Reshaping a minibinder against a cold-shock domain

A phenylalanine lies exposed on a strand of the target, a cold-shock domain protein from Chloroflexota. Such rings are usually buried, but this one joins other phenylalanines in an aromatic surface patch with charged residues nearby.

Target sequence: MNYRDEYHVCEQCGKKFVFRVEEQRTQAELGFEVNTPSRCPKCRQQSEPEPGLRPGIVKFYDQSKGFGFIIEQSGAEVFFHRTGITGDVDAVTQEHAEVWYELEMTDRGPQAINVMSRV

Starting 68-residue minibinder: SKYAELLLRMAEEAEKIDREARYQLMYAYHMYMFLEESPEEILEILEEFAEENPKIEKFVEEFKELLQ

Predicted structure:
């Protein structure tokens, strides 16, 4: 199926924005369902992240130091520590694990928390 | 800064060589950028990685040269 630019209204500022084909394709190539963002790019760049669980895919996990990286729907990579995992650690720490996570802005920067298996 | 730029560049290079090395370099970048670890502390972290992953060794030496 071919993707097309989509026009939506930002839930935060009310201005019209475009959900670009490139972003849609990136989500699909990473293995996500293509989902329309609720806020325009400018509002998304503010320091406060959107609340709630987000879909992600674990790209890497280091057992000895207890850290990993999740690929977000945007294609960006976000750090997480093993203490941020909820539930089955073995399921979450596998490469390509499909997970839910939340973003938390901490004194140590942005991190994924409440990382849990989607399956 | 020159350290952050080097760490990101090395992580991009490592993508094609060794996935573990890439994410070890990204971890070092995270510590530098967000936890404000000194370049000397970052070198210590990288040297610890080199003890278990020989494929990161060339990158650790590049960082060490920049520090000097």
């Amino acid at each position: 199926m071919n993707y097309r630019d989509e026009y939506h209204v930002c839930e935060q500022c009310g201005k019209k924005f475009v959900f670009r084909v490139e972003e849609q394709r990136t989500q699909a190539e990473l293995g996500f369902e293509v989902n329309t963002p609720s806020r325009c790019p400018k509002c998304r760049q503010q320091s406060e992240p959107e609340p709630g669980l987000r879909p992600g895919i674990v790209k890497f996990y280091d057992q000895s130091k207890g850290f990993g990286f999740i690929i977000e729907q945007s294609g960006a990579e976000v750090f997480f520590h093993r203490t941020g995992i909820t539930g089955d650690v073995d399921a979450v720490t596998q490469e390509h694990a499909e997970v839910w996570y939340e973003l938390e802005m901490t004194d140590r920067g942005p991190q994924a928390i409440n990382v849990m298996s989607r399956v | 800064s020159k350290y952050a730029e080097l760490l990101l560049r090395m992580a991009e290079e490592a993508e094609k060589i060794d996935r573990e090395a890439r994410y070890q370099l990204m971890y070092a970048y995270h510590m530098y950028m967000f936890l404000e670890e000194s370049p000397e502390e970052i070198l210590e972290i990288l040297e610890e990685f080199a003890e278990e992953n020989p494929k990161i060794e060339k990158f650790v030496e590049e960082f060490k040269e920049l520090l000097q």

Every structure and binding effect here comes from computation, and none was measured. Each candidate is built on and compared with the incumbent, the best design so far.

Relative to the starting design, asparagine in place of His30 makes the predicted interaction far weaker. The histidine, on the binder's second helix, rests against the target's Phe79. With the smaller amide no reliable pose emerges, suggesting that this version of the interface needs the ring. The swap is dropped.

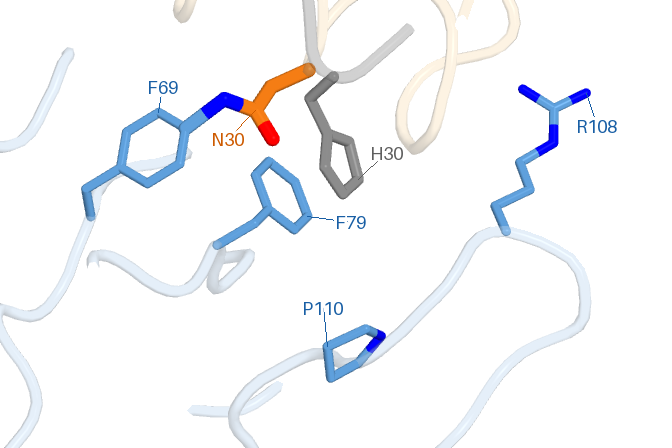
Asparagine (new, orange) in place of His30 (old, gray), with the target's Phe69, Phe79, Arg108 and Pro110 in blue. Throughout, dashed lines are the polar contacts of just the one model drawn; some don't hold up in repeat predictions, and the text doesn't count them.

Predicted binding with glutamine in place of Glu52 is about the same. This third-helix position goes from grazing the target's Ser64 to hydrogen bonding with it. The pose shifts too: binder Tyr27 reaches target Lys65, while binder Phe34 leaves target Pro110. The gains and loss may cancel, and the incumbent stays.

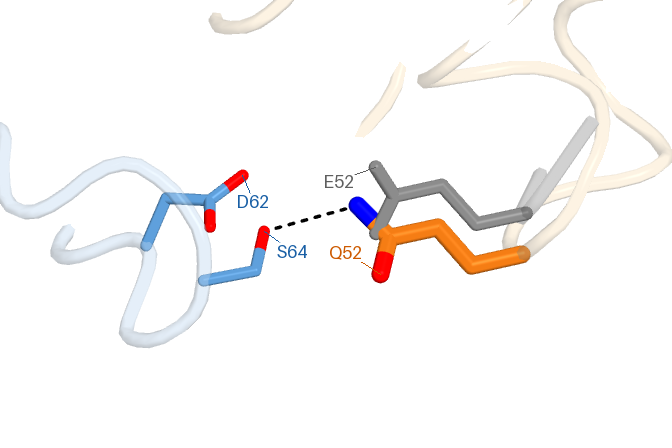
Glutamine in place of Glu52, with the target's Asp62 and Ser64.

Checked in silico, valine in place of Tyr27 looks like a large downgrade. The second-helix tyrosine lies against the target's Phe67 and Phe79, whereas the valine design finds no convincing pose. Valine lacks the ring and branches close to the backbone, which suits helices poorly, and either could matter. It is set aside.

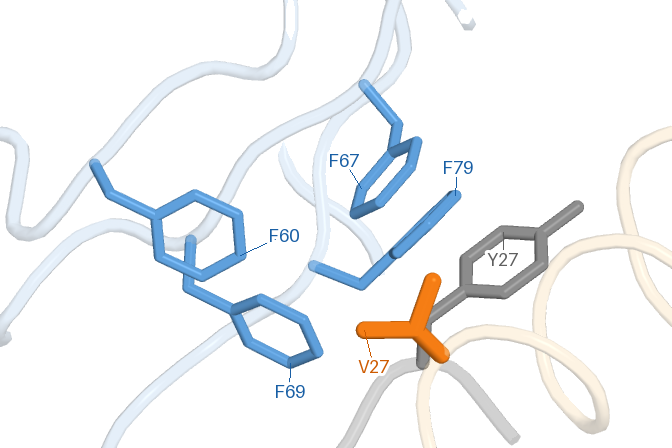
Valine in place of Tyr27, with the target's Phe60, Phe67, Phe69 and Phe79.

Relative to the incumbent, glycine in place of Tyr27 makes the modelled interaction stronger. Glycine only brushes the target's Phe67 and Phe69, but the binder resettles. Its Met31 meets target Phe67, and target Arg108 trades contact with binder Leu35 for contact with Phe34 and a hydrogen bond to the Met33 backbone. Binder Glu20 also escapes the like charge of target Asp62. Removing the side chain altogether may allow a fit that neither tyrosine nor valine permits. This becomes the incumbent.

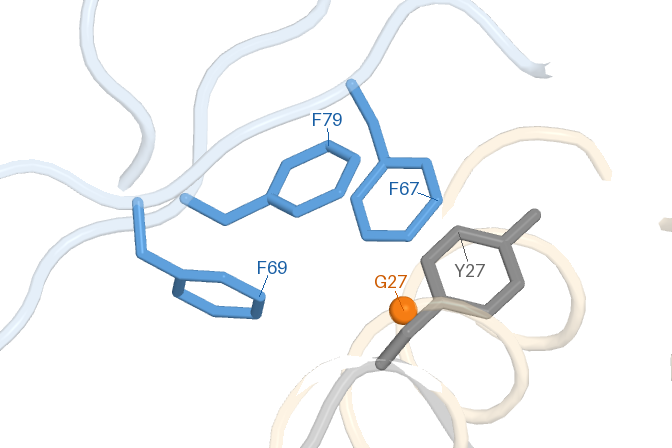
Glycine in place of Tyr27, with the target's Phe67, Phe69 and Phe79.

Computed binding with leucine in place of Phe34 is stronger. Late in the second helix, leucine keeps the ring's contacts with the target's Phe79, Arg108 and Gly109, and exchanges Thr106 for Gln111. A smaller hydrophobic group may sit more comfortably against this loop. The swap is kept.

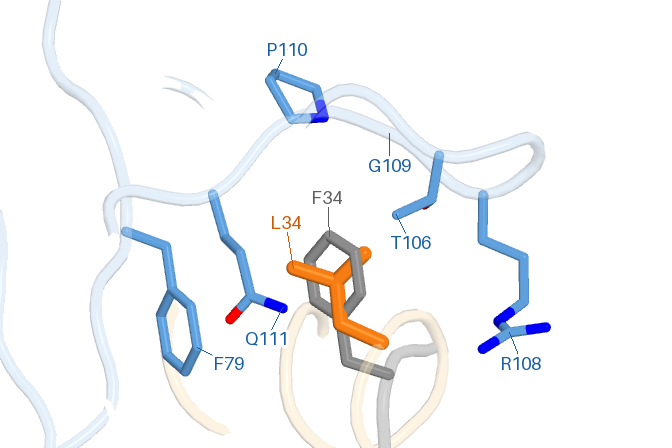
Leucine in place of Phe34, with the target's Phe79, Thr106, Arg108, Gly109, Pro110 and Gln111.

Modelled together, glutamate in place of Gln24, asparagine in place of His30 and methionine in place of Leu35 look like an upgrade. All lie on the second helix. Position 24 remains marginal, and Asn30 keeps the target's Phe79 but gives up Phe69. Flexible Met35 spans the target's His81 and Phe79, where leucine reached only His81, and binder Met31 now meets both too. Binder Met33 settles against target Arg108, although binder Arg19 loses its hydrogen bond to the backbone of target Lys59.

No swap can take sole credit, and all three carry forward. Asparagine, so costly in the starting design, is perhaps tolerated because its neighbours now help cover the target's Phe79.

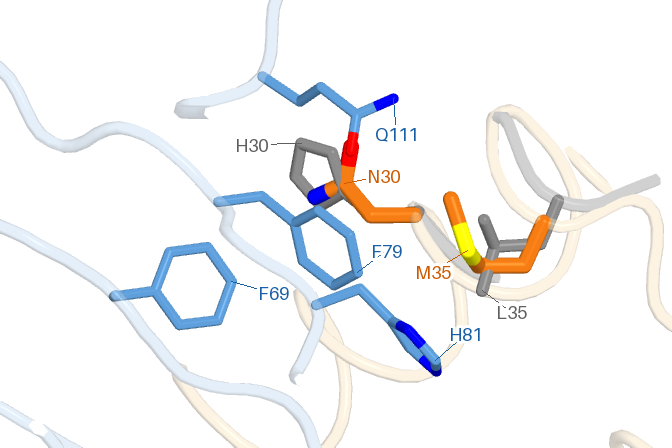
Methionine in place of Leu35 and asparagine in place of His30, with the target's Phe69, Phe79, His81 and Gln111.

Against the new incumbent, tryptophan in place of Ile45 weakens the predicted interaction. This third-helix position keeps the target's Lys65 and adds Phe67. However, binder Glu48 and Phe49 lose their packing against Lys65, and Phe49 leaves target Asp62, which now has binder Glu24's negative charge nearby. The bulky ring seems to displace more than it adds, so isoleucine stays.

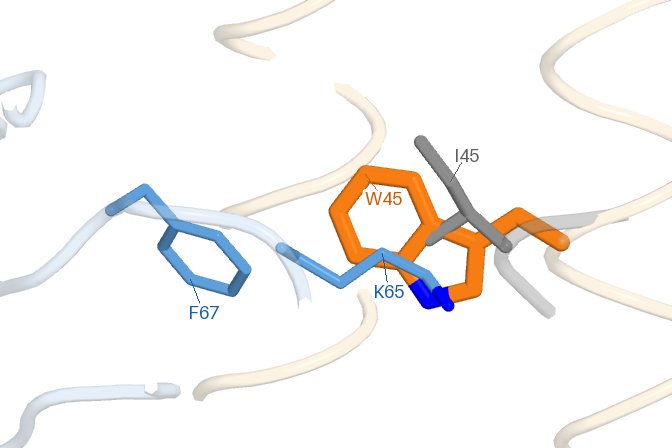
Tryptophan in place of Ile45, with the target's Lys65 and Phe67.

Expected binding with arginine in place of Glu20 is essentially unchanged. Either side chain, early in the second helix, only skims the target's Phe60, which may be why reversing the charge matters little. A new hydrogen bond from the binder's Tyr32 backbone to target Arg108 brings no evident benefit, and the incumbent holds.

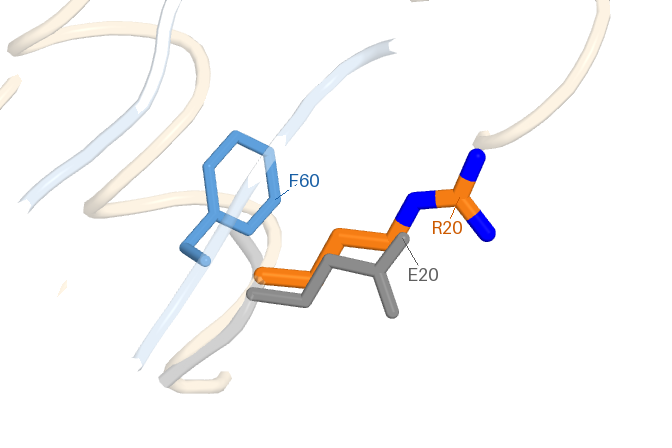
Arginine in place of Glu20, with the target's Phe60.

In silico, valine in place of Leu6 looks like a wash. Neither residue makes lasting contact with the target from this spot on the first helix. The bond between binder Tyr32 and target Arg108 appears here too, again without a payoff. Leucine stays.

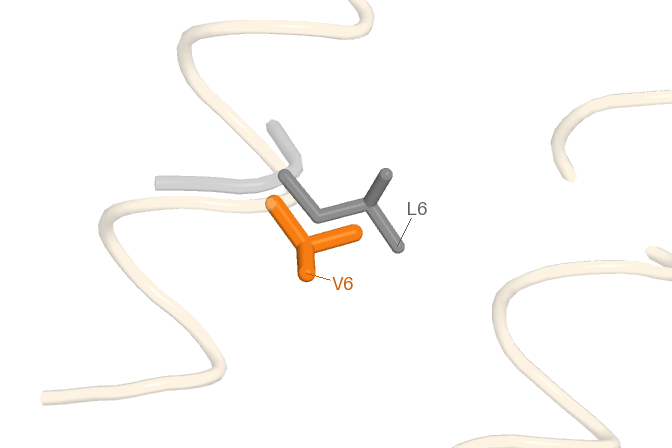
Valine in place of Leu6, with no target residue near enough to draw.

Relative to the incumbent, methionine in place of Glu20 makes the computed interaction neither stronger nor weaker. Methionine packs against the target's Phe60, which glutamate hardly reaches. The contacts do not explain why that earns nothing, and the swap is not kept.

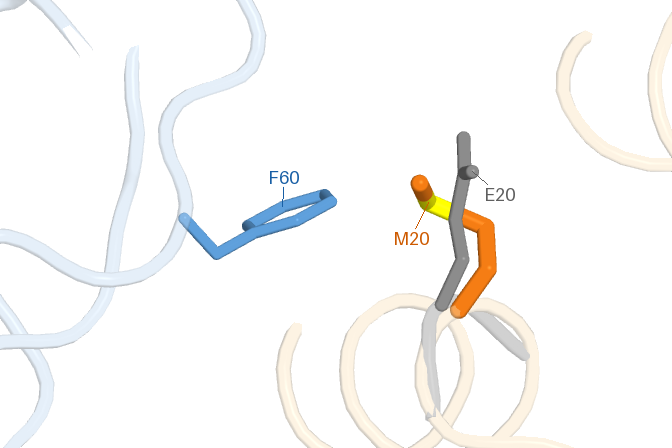
Methionine in place of Glu20, with the target's Phe60.

Predicted binding with phenylalanine in place of Glu48 is about the same. The third-helix glutamate lies along the target's Lys65 and forms a salt bridge with it, while the ring covers both Lys65 and Ser64. Broader packing may offset the lost charge pair. The incumbent remains.

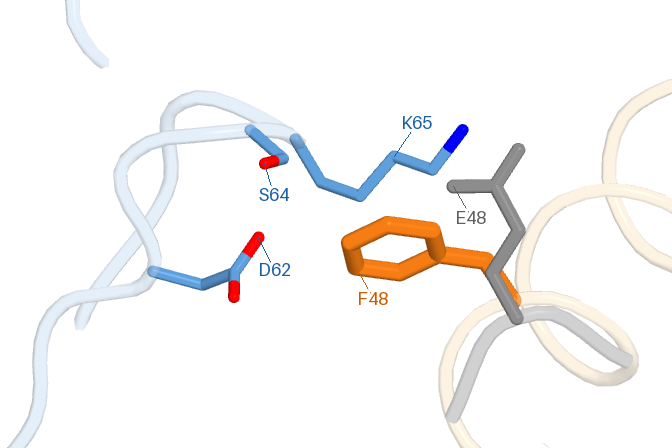
Phenylalanine in place of Glu48, with the target's Asp62, Ser64 and Lys65.

Checked computationally, leucine in place of Gly27 looks like a severe downgrade. Glycine sits just off the target's Phe67, Phe69 and Phe79, and with leucine there is no dependable pose. Tyrosine fitted the original arrangement, but the resettled helix probably leaves little room here. Glycine stays.

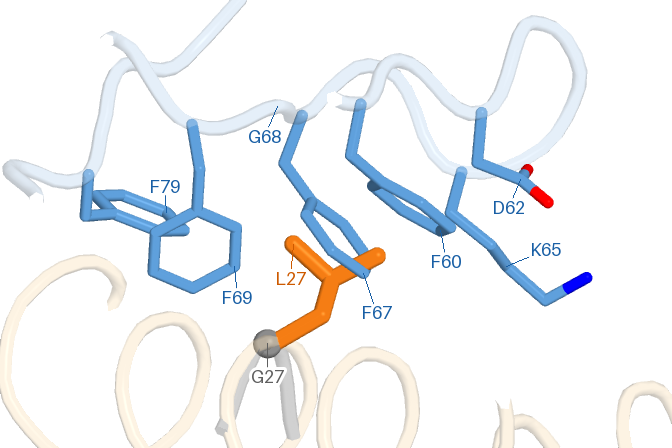
Leucine in place of Gly27, laid onto the incumbent's pose, with the target's Phe60, Asp62, Lys65, Phe67, Gly68, Phe69 and Phe79.

Compared with the incumbent, phenylalanine in place of Tyr23 leaves the modelled interaction about as strong. The second-helix ring still lies against the target's Phe60, Phe69 and Glu77, and adds Lys59, but the hydrogen bond to Glu77 goes with the hydroxyl. That bond appears dispensable, though the incumbent keeps its tyrosine.

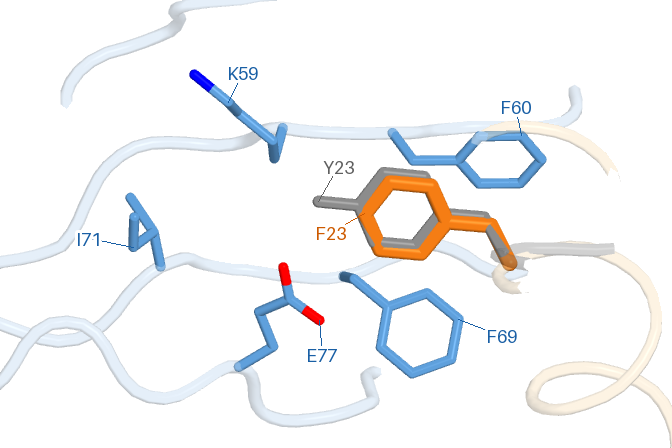
Phenylalanine in place of Tyr23, with the target's Lys59, Phe60, Phe69, Ile71 and Glu77.

With tyrosine in place of Arg22, tryptophan in place of Ile45 and asparagine in place of the binder's Gln68, predicted binding is weaker. Tyrosine forfeits the second helix's salt bridge to target Glu77. Tryptophan again reaches target Phe67 as binder Glu48 and Phe49 lose their packing on target Lys65. The terminal position 68 has no steady contact either way, so the other swaps are likelier causes. None is kept.

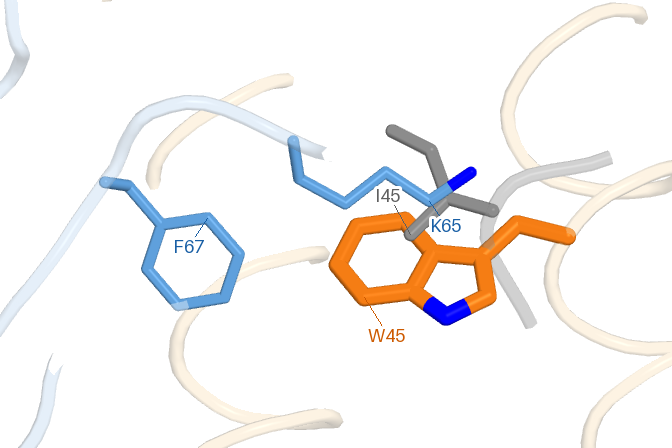
Tryptophan in place of Ile45, with the target's Lys65 and Phe67.

In the model, aspartate in place of Tyr23 looks like a large downgrade. It forms a salt bridge with the target's Lys59 and still touches Phe60, but loses Phe69 and puts a negative charge beside Glu77. Binder Arg22 also ends up near the like charge of target Lys59. Since phenylalanine is tolerated here, the missing ring and added repulsion probably explain the drop. Tyrosine stays.

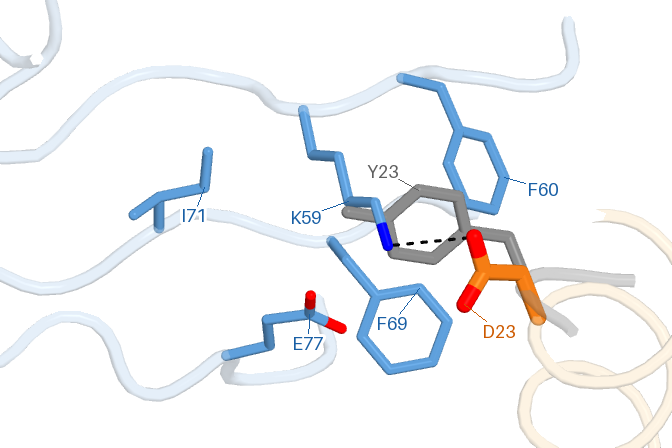
Aspartate in place of Tyr23, with the target's Lys59, Phe60, Phe69, Ile71 and Glu77.

Relative to the incumbent, tyrosine in place of Arg22, tryptophan in place of Ile45 and methionine in place of the binder's Leu67 make the predicted interaction weaker. The fourth-helix position 67 has no lasting target contact, and the salt bridge to target Glu77 is again lost. Tryptophan gains target Phe67 while binder Met31 loses it, and binder Glu48 and Phe49 shed packing too, consistent with crowding. The incumbent holds.

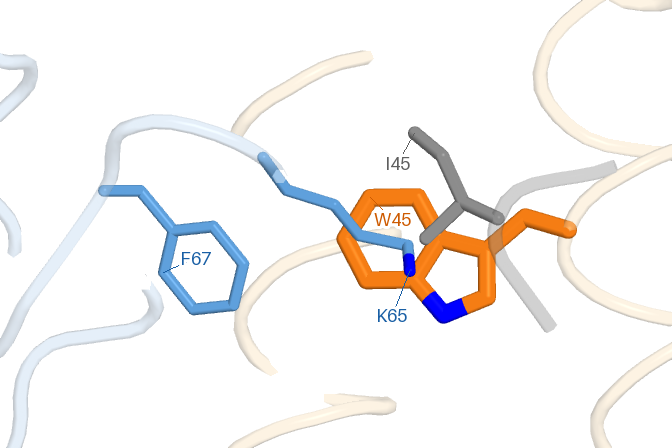
Tryptophan in place of Ile45, with the target's Lys65 and Phe67.

Computed binding with aspartate in place of Arg22, phenylalanine in place of Tyr23 and alanine in place of Ile45 is far weaker. There is no trustworthy pose to inspect. Phenylalanine alone is tolerated, so suspicion falls on placing an acid where arginine paired with target Glu77, on trimming the side chain that met target Lys65, or on both. The swaps are discarded.

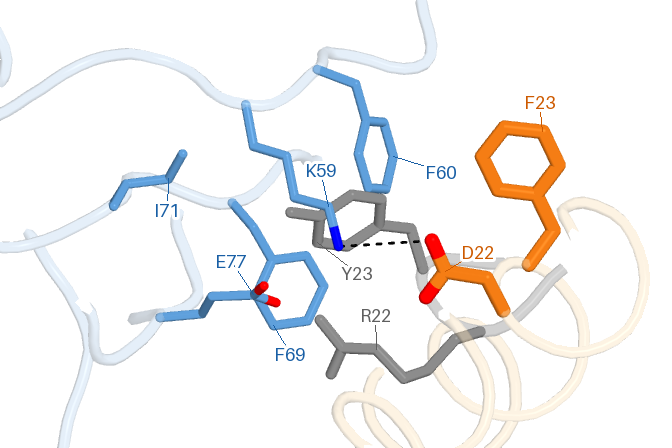
Phenylalanine in place of Tyr23 and aspartate in place of Arg22, with the target's Lys59, Phe60, Phe69, Ile71 and Glu77.

The best design overall is the incumbent carrying Glu24, Gly27, Asn30, Leu34 and Met35. It is predicted to bind far better than the start, with a confidently modelled interface.

Final sequence: SKYAELLLRMAEEAEKIDREARYELMGAYNMYMLMEESPEEILEILEEFAEENPKIEKFVEEFKELLQ

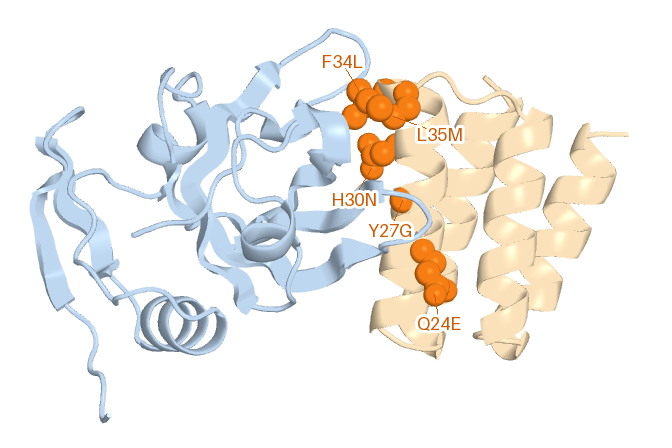
The whole final complex, with the target pale blue, the binder pale orange and side chains that differ from the start as orange spheres.

The predictions favor a helix laid across the target's phenylalanines, with glycine at binder position 27 and an aromatic ring at 23. They favor methionines at binder positions 31 and 35 over the target's Phe79 and His81, and binder Met33 and Leu34 against the target's Arg108 loop. Around that core, the preferred design pairs its Arg22 with target Glu77 and gathers its Ile45, Glu48 and Phe49 around target Lys65, though the charge at 48 seems optional.

On the binder, the predictions discourage valine or leucine at 27, aspartate at 23 and tryptophan at 45. Replacing Arg22 also looks risky, although it is only tried alongside other swaps. Position 30 depends on its surroundings, with asparagine acceptable in the remodelled interface but very costly in the original one.